Scientist: Which surface of the target does the binder cover?

Colleague: A helical face of a Streptomyces acyltransferase, together with a strand near the end of the target chain. The binder, an 89-residue miniprotein, lays its sheet against the helices and pairs its first strand with the target's. All structures and outcomes here are computed predictions, plausible but untested by experiment.

Scientist: The target sequence is: MSSSEALLRLTVAALMYATGESQTDLGQGLRLSQGQVSRKQSGESGGSSWTLADLDRLSAHYGIPVSDLFCGVDHAVKCLPAHRRAATVGGLQTTITP

The starting binder is: SPPERRVRSVTAVQFGDRALLSFEADGRQSFHPVSRAAKEILLAALRPVAAGEPAPFDEVELEPGFRLRWIDGALRIEIDGEVFLFRRQ

Predicted complex (target, then binder):
């Protein structure tokens, strides 16, 4: 399994961590409720996903071009403007499947 | 008690002395900030070991609310009030 959605969700979670944002905080920036952000991030029941309009809002919110949101978590975090960071970090990604 | 969800993948992203864990299970994804040390212990427990080699622990609490336990050849992962089951092969 895998999808661009799973990568995007991981990337958004990493950006939230790097900026010190809660789901409520991100929702305010995207004009979404905390519940809407939560459902988009969990992938519950296939009914919630990040839309193209959401991608534009994520791009504007973080100051990262949409294309850079899909080039890997470490790349997206490195594209984050310095004034948006709560901490200076870059991340090594490791994935393990059973 | 929360249901045990069978893990399809575990991803860790390291940010210096911290990490973000992601579990994909039952078609859903969750995210959990942890220490780098806890991430390293979890990943070591998830990697294959030589056949016949005993588990390095029976049960351990890595951080408050983050507990690992070996049950019937599977690793039960309790984190942030959720429970995951990682079974090799």
């Amino acid at each position: 399994m895998s999808s661009s959605e799973a990568l995007l969700r991981l990337t958004v979670a990493a950006l939230m961590y790097a900026t010190g944002e809660s789901q409520t905080d991100l929702g305010q920036g995207l004009r979404l409720s905390q519940g809407q952000v939560s459902r988009k991030q969990s992938g519950e029941s296939g009914g919630s996903s990040w839309t193209l309009a959401d991608l534009d809002r994520l791009s504007a919110h973080y100051g990262i071009p949409v294309s850079d949101l899909f080039c890997g978590v470490d790349h997206a975090v490195k594209c984050l403007p310095a004034h948006r960071r709560a901490a200076t970090v870059g991340g090594l990604q490791t994935t393990i499947t059973p | 008690s929360p249901p045990e969800r069978r893990v399809r993948s575990v991803t860790a992203v390291q940010f210096g002395d911290r990490a973000l864990l992601s579990f994909e299970a039952d078609g859903r994804q969750s995210f959990h900030p942890v220490s780098r040390a806890a991430k390293e212990i979890l990943l070591a427990a998830l990697r294959p070991v030589a056949a016949g080699e005993p588990a390095p622990f029976d049960e351990v609490e890595l951080e408050p609310g983050f507990r690992l336990r070996w049950i019937d050849g599977a690793l039960r992962i309790e984190i942030d009030g959720e429970v995951f089951l990682f079974r090799r092969q």

What happens with Ser9Asn + Val13Tyr + Pro33Val in the binder?

Colleague: In the first strand, Ser9 grazes target residues Thr95 to Pro98, and Val13 nestles against target Leu10, Val73, Gly91 and Gln93. Pro33, in the third strand, meets target Tyr17. The variant scores far below the start, with no reliable binding position. Tyrosine may be too bulky for the valine's site.

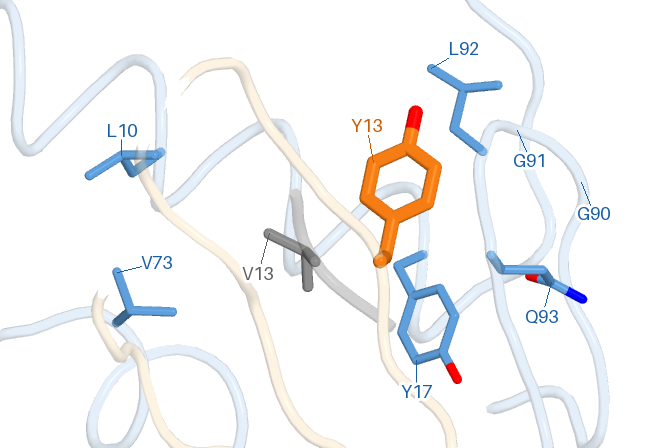
Val13Tyr near target Leu10 and Val73, with the old side chain gray, the new one orange and target residues blue. Dashes in these pictures mark polar contacts in a single prediction; the text goes by what most predictions agree on, which may be fewer bonds.

Scientist: And Ala12Phe + Ser22Tyr + Arg28Thr?

Colleague: Ala12 pairs its backbone with target Thr94, Ser22 in the second strand brushes target Leu10, and Arg28 in the third lies against target Glu44. The modelled interaction gets much weaker, and the placement becomes uncertain. Crowding by the rings or a lost charge attraction could be responsible.

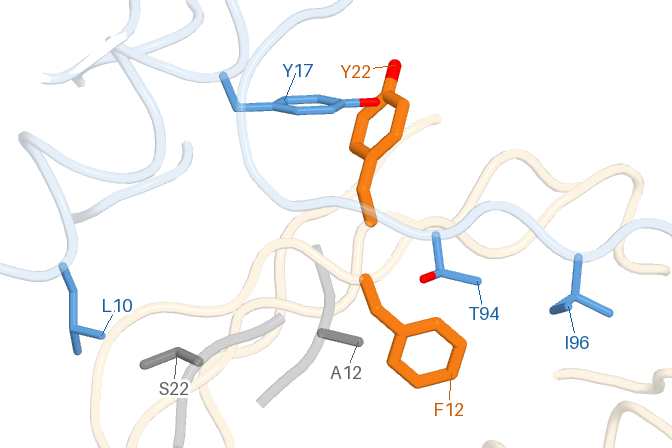
Ala12Phe + Ser22Tyr with target Leu10, Tyr17, Thr94 and Ile96.

Scientist: What about Val13Tyr + Arg47Thr?

Colleague: Val13 sits against target Leu10 and Val73, while Arg47, in the binder's helix, has no consistent contact. The pair is predicted to impair binding severely, leaving no dependable complex. That adds to the suspicion that tyrosine does not fit.

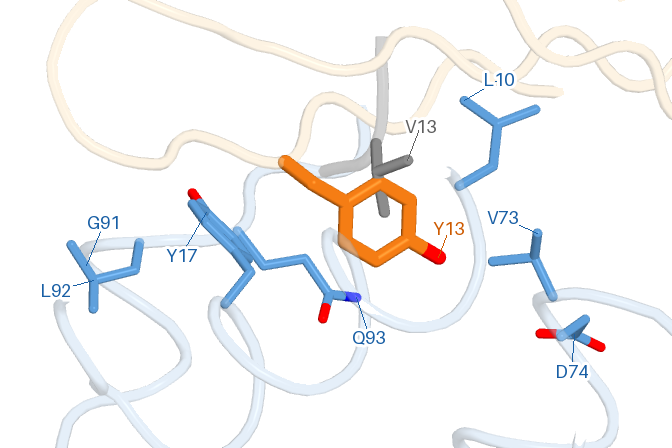
Val13Tyr with target Leu10, Val73 and Gln93.

Scientist: How does Val10Ile + Ile41Arg fare?

Colleague: Val10 hydrogen-bonds backbone to backbone with target Ile96, and Ile41, in the helix, has no lasting target contact. This variant outperforms the start in silico and becomes the working design. The binder's Ile10 keeps that bond and Arg41 gains no partner, so the contacts don't explain the gain.

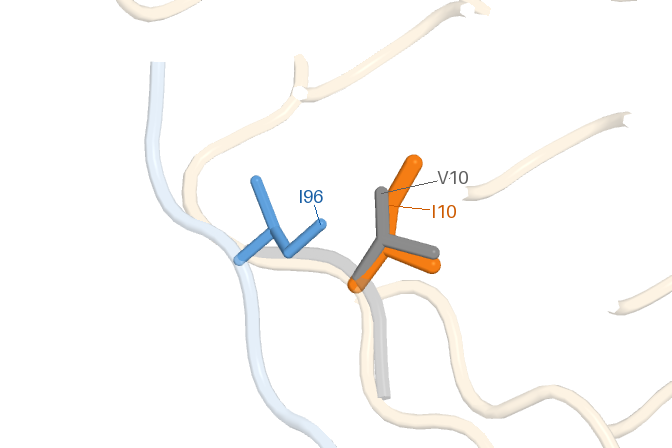
Val10Ile beside target Ile96.

Scientist: What does Ser22Phe + Gly27Asn do to that design?

Colleague: Ser22 lightly touches target Leu10, and Gly27, in a loop, skims target Ser42 and Gly43. The variant scores far below the working design and cannot be placed reliably. A ring at binder position 22 may crowd the helix, or the loop may need glycine's flexibility.

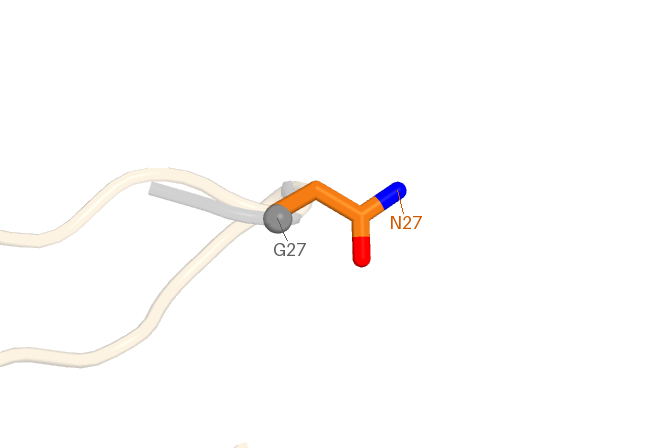
Gly27Asn overlaid on the earlier pose, with no target residue near enough to draw.

Scientist: And Ser9Tyr + Val13Gln + Gln14Tyr?

Colleague: Ser9 grazes the target's tail, Val13 contacts target Leu10, Val73 and Gln93, and Gln14 pairs its backbone with target Leu92. The combination is predicted to be very harmful, with no trustworthy arrangement. Polar glutamine may suit the valine's greasy site poorly, though either tyrosine could contribute.

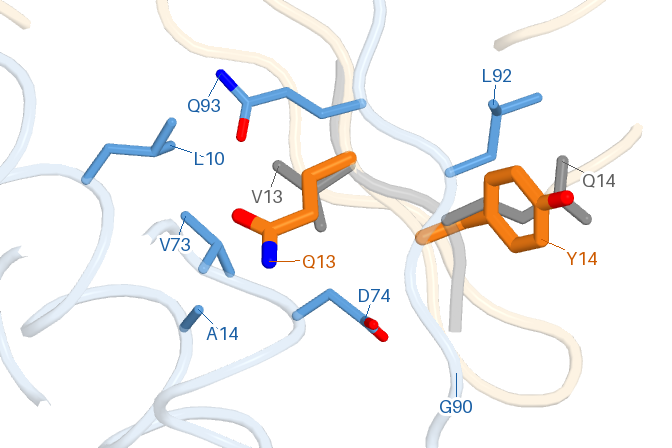
Val13Gln + Gln14Tyr overlaid on the earlier pose, near target Leu10, Val73 and Leu92.

Scientist: What comes of Gln14Lys + Leu43Pro?

Colleague: Gln14 has that bond to target Leu92, and Leu43 reaches from the helix to target Thr94 and Ile96. The modelled interaction gets weaker. Lys14 bonds through its backbone to target Gly91 instead, and Pro43 retains only target Ile96. Proline offers less packing surface and may distort the helix.

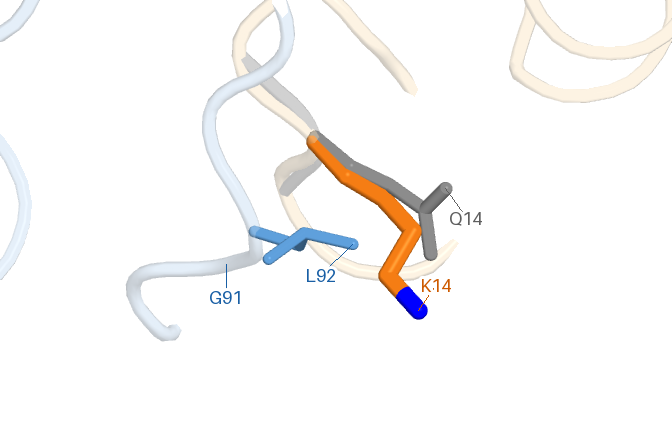
Gln14Lys with target Gly91 and Leu92.

Scientist: How about Val13Thr + Pro33His + Gln89Arg?

Colleague: Val13 rests on target Leu10 and Val73, Pro33 on target Tyr17, and the terminal Gln89 just reaches target Pro98. This underperforms badly in silico, with no credible docking. Threonine has roughly valine's shape, so burying its hydroxyl may be part of the cost.

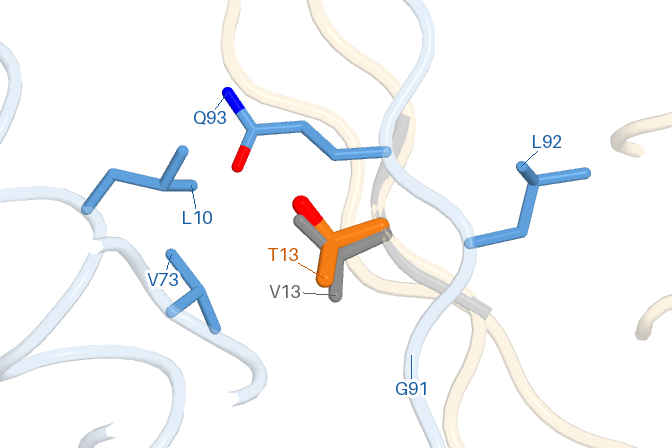
Val13Thr overlaid on the earlier pose, near target Leu10, Val73 and Gln93.

Scientist: And Glu24Lys + Phe86Tyr?

Colleague: Glu24, in the second strand, brushes target Ala6. Phe86, in the seventh, covers target Ile96, Thr97 and Pro98. The variant scores below the working design. Lys24 keeps the light contact, but Tyr86 holds only target Pro98. The reduced packing or the charge reversal might matter.

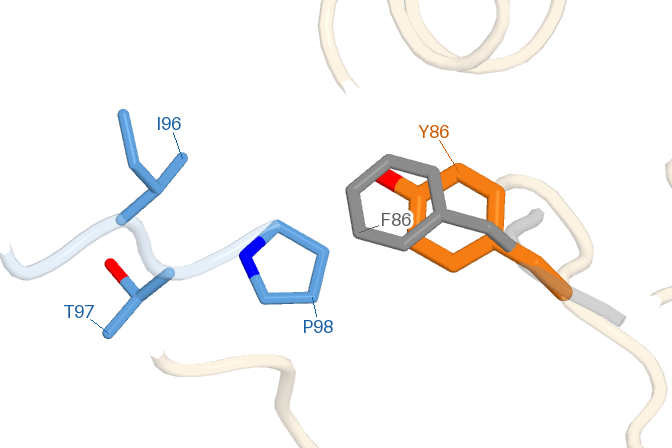
Phe86Tyr with target Ile96, Thr97 and Pro98.

Scientist: What of Arg8Leu + Val13Ile + Gln89Phe?

Colleague: Arg8 and Gln89 skim the tip of the target's tail, while Val13 contacts target Leu10, Val73 and Gln93. The set is predicted to be harmless, but brings no gain and is not kept. All three retain their contacts. Isoleucine probably fits because it is branched and nonpolar, like valine.

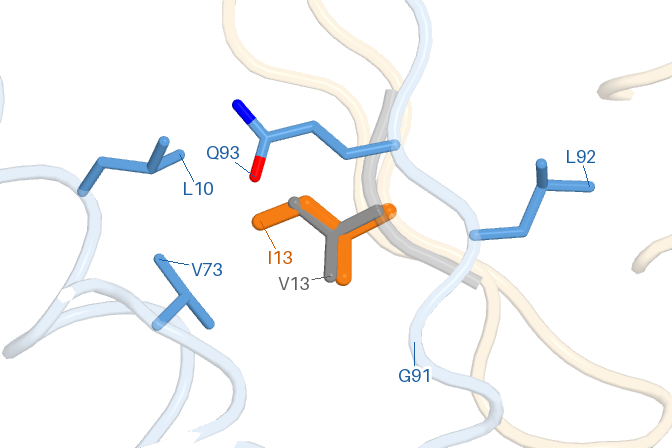
Val13Ile with target Leu10, Val73 and Gln93.

Scientist: And Ile10Leu + Val13Thr?

Colleague: Ile10 pairs with target Ile96, and Val13 occupies its site by target Val73. The modelled interaction gets far weaker, with no settled placement. Threonine's polarity is again suspect, and leucine also favors strands less than isoleucine does.

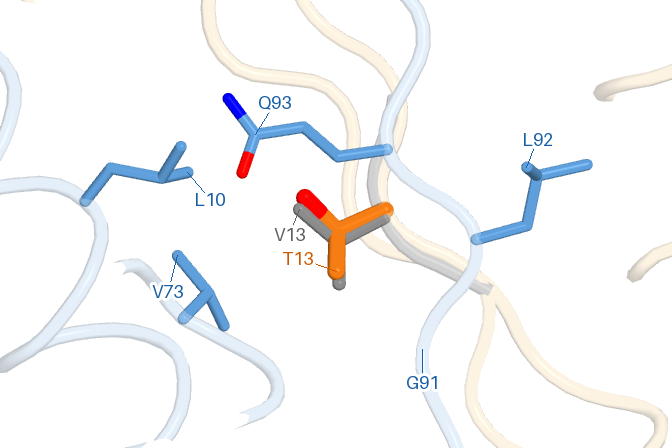
Val13Thr overlaid on the earlier pose, beside target Leu10 and Val73.

Scientist: How does Phe15Leu + Phe86Met compare?

Colleague: Phe15, in the first strand, lies against target Ala14, Tyr17 and Val89, and Phe86 covers target Ile96 to Pro98. The variant scores about level with the working design, which stays. Leu15 keeps only target Tyr17, Met86 only target Pro98, and binder Arg18 loses a hydrogen bond to target Tyr17. The contacts don't explain why this costs so little.

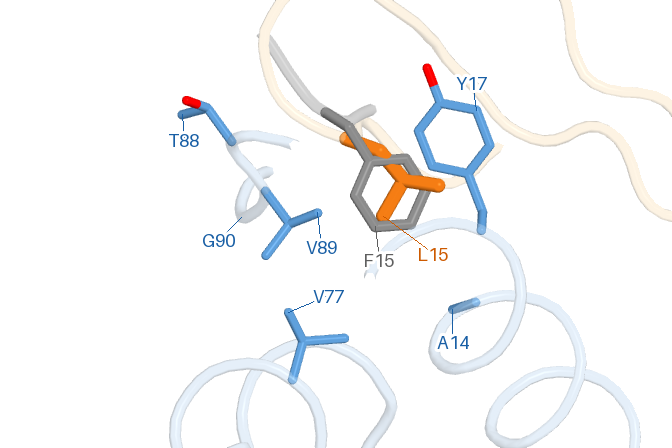
Phe15Leu with target Ala14, Tyr17 and Val89.

Scientist: What happens with Arg8Glu + Ser9His + Thr11Met?

Colleague: Arg8 and Ser9 graze the target's tail. Thr11, on the same binder strand, touches target Gln93 and hydrogen-bonds to target Thr95. The trio is predicted to improve binding and becomes the working design. His9 lies against target Met1, Ser2 and Thr97, hydrogen-bonding to the Met1 backbone and to Thr97. Met11 reaches target Ser2, Leu7, Leu10 and Thr95. Glu8 remains peripheral, while binder Val7 and Gln89 settle against target Pro98. Methionine's long, nonpolar side chain plausibly suits the leucines, though its effect is not isolated.

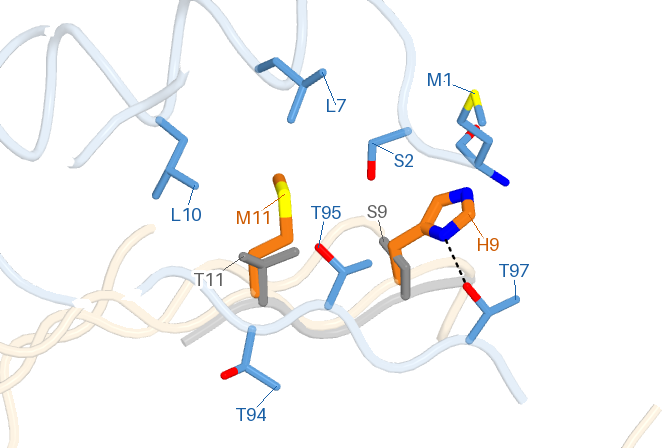
Ser9His + Thr11Met with target Met1, Ser2, Leu7, Leu10 and Thr97.

Scientist: And Ala12Glu + Phe31Tyr?

Colleague: Ala12 pairs with target Thr94, and Phe31, in the third strand, sits among target Arg9, Leu10, Ala13 and Gln41. The variant underperforms heavily in silico. Glu12 adds a hydrogen bond to target Thr94, and Tyr31 one to the target's Gln41 backbone. However, binder His9 loses its bond to target Met1, and binder Met11 and Leu43 lose target Leu7 and Thr94, respectively. Accommodating the polar groups may disturb packing elsewhere.

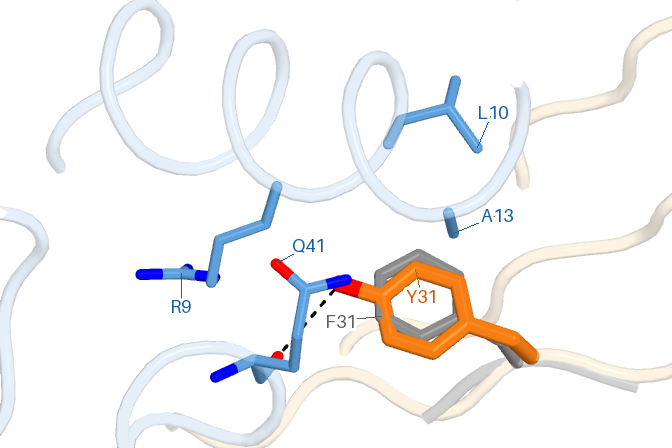
Phe31Tyr with target Arg9, Leu10, Ala13 and Gln41.

Scientist: What about Gln14Ile + Gly27His + Phe31Ser?

Colleague: Gln14 now pairs with target Gly91, Gly27 skims target Ser42 to Glu44, and Phe31 lies against the target helices. These mutations are predicted to impair binding greatly, and no reliable complex emerges. Serine probably leaves a gap where the ring was, although losing glycine could also hurt.

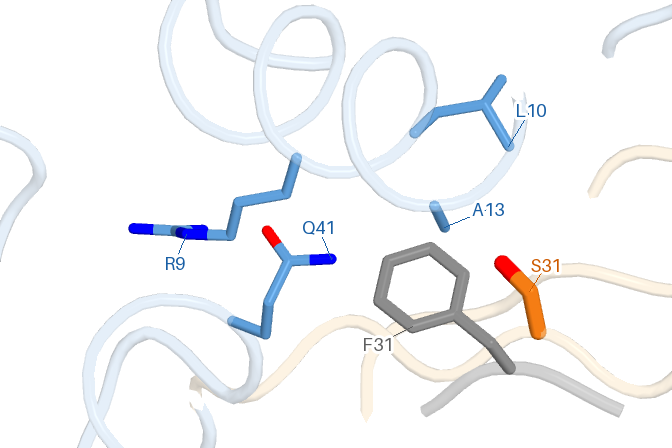
Phe31Ser overlaid on the earlier pose, near target Arg9, Leu10, Ala13 and Gln41.

Scientist: And Ile10Leu + Val13Thr + Gln89Arg?

Colleague: Ile10 bonds to target Ile96, Val13 meets target Leu10, Val73 and Gly91, and Gln89 rests on target Pro98. The variant scores far below the working design, its position unresolved. The added first-strand contacts apparently cannot offset Ile10Leu + Val13Thr.

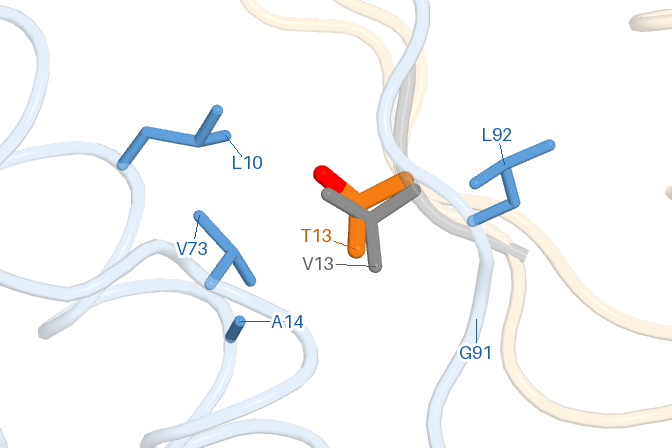
Val13Thr overlaid on the earlier pose, near target Leu10, Val73 and Gly91.

Scientist: How does His9Ser + Gln89Arg fare?

Colleague: His9 bridges target Met1 and Thr97, and Gln89 contacts target Pro98. The modelled interaction is essentially unchanged, and the working design stays. Arg89 keeps its contact, but Ser9 only grazes the tail, and binder Val7 leaves target Pro98. The histidine's bonds therefore seem dispensable, which points tentatively to Met11 for the earlier gain.

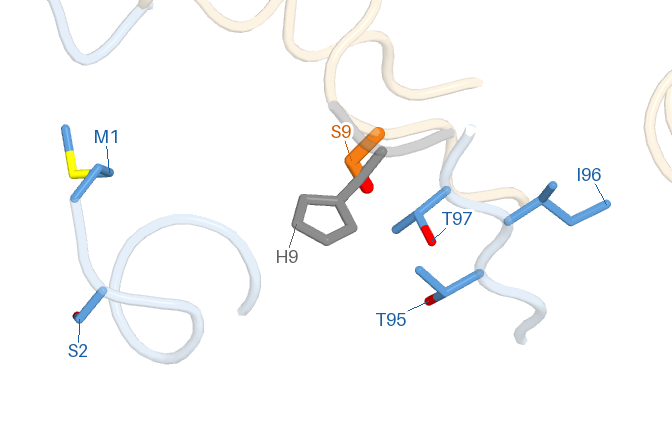
His9Ser with target Met1, Ser2 and Thr97.

Scientist: Which design is best overall?

Colleague: The one carrying Arg8Glu + Ser9His + Val10Ile + Thr11Met + Ile41Arg. It scores far above the start, and its interface is predicted with confidence.

Its sequence is: SPPERRVEHIMAVQFGDRALLSFEADGRQSFHPVSRAAKERLLAALRPVAAGEPAPFDEVELEPGFRLRWIDGALRIEIDGEVFLFRRQ

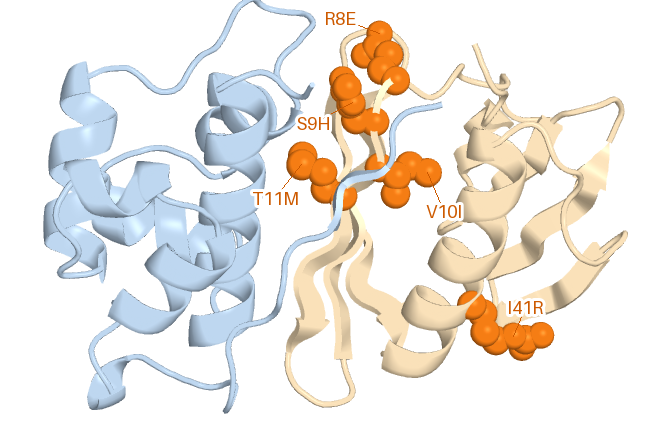
The final complex, with the target pale blue, the binder pale orange and side chains that differ from the start as orange spheres.

Scientist: So what does this target want from a binder?

Colleague: The predictions favor a first strand whose backbone pairs with target Ile96, Thr94 and Gly91 through binder positions 10, 12 and 14. Its preferred side chains appear to be isoleucine at 10, methionine at 11, alanine at 12, and valine or isoleucine at 13. Binder Met11, Val13 and Phe31 give target Leu10 nonpolar surroundings, Leu43 and Leu46 cover target Ile96, and Gln29, never varied, supplies hydrogen bonds. Binder positions 8, 9 and 89 seem tolerant, and 15 and 86 accept leucine and methionine, respectively.

They disfavor variants with polar or aromatic residues at binder position 13, rings at 22, proline at 43, or the tested replacements of Ala12, Gly27 and Phe31. Those mutations all come in combinations, so each individual warning remains an inference.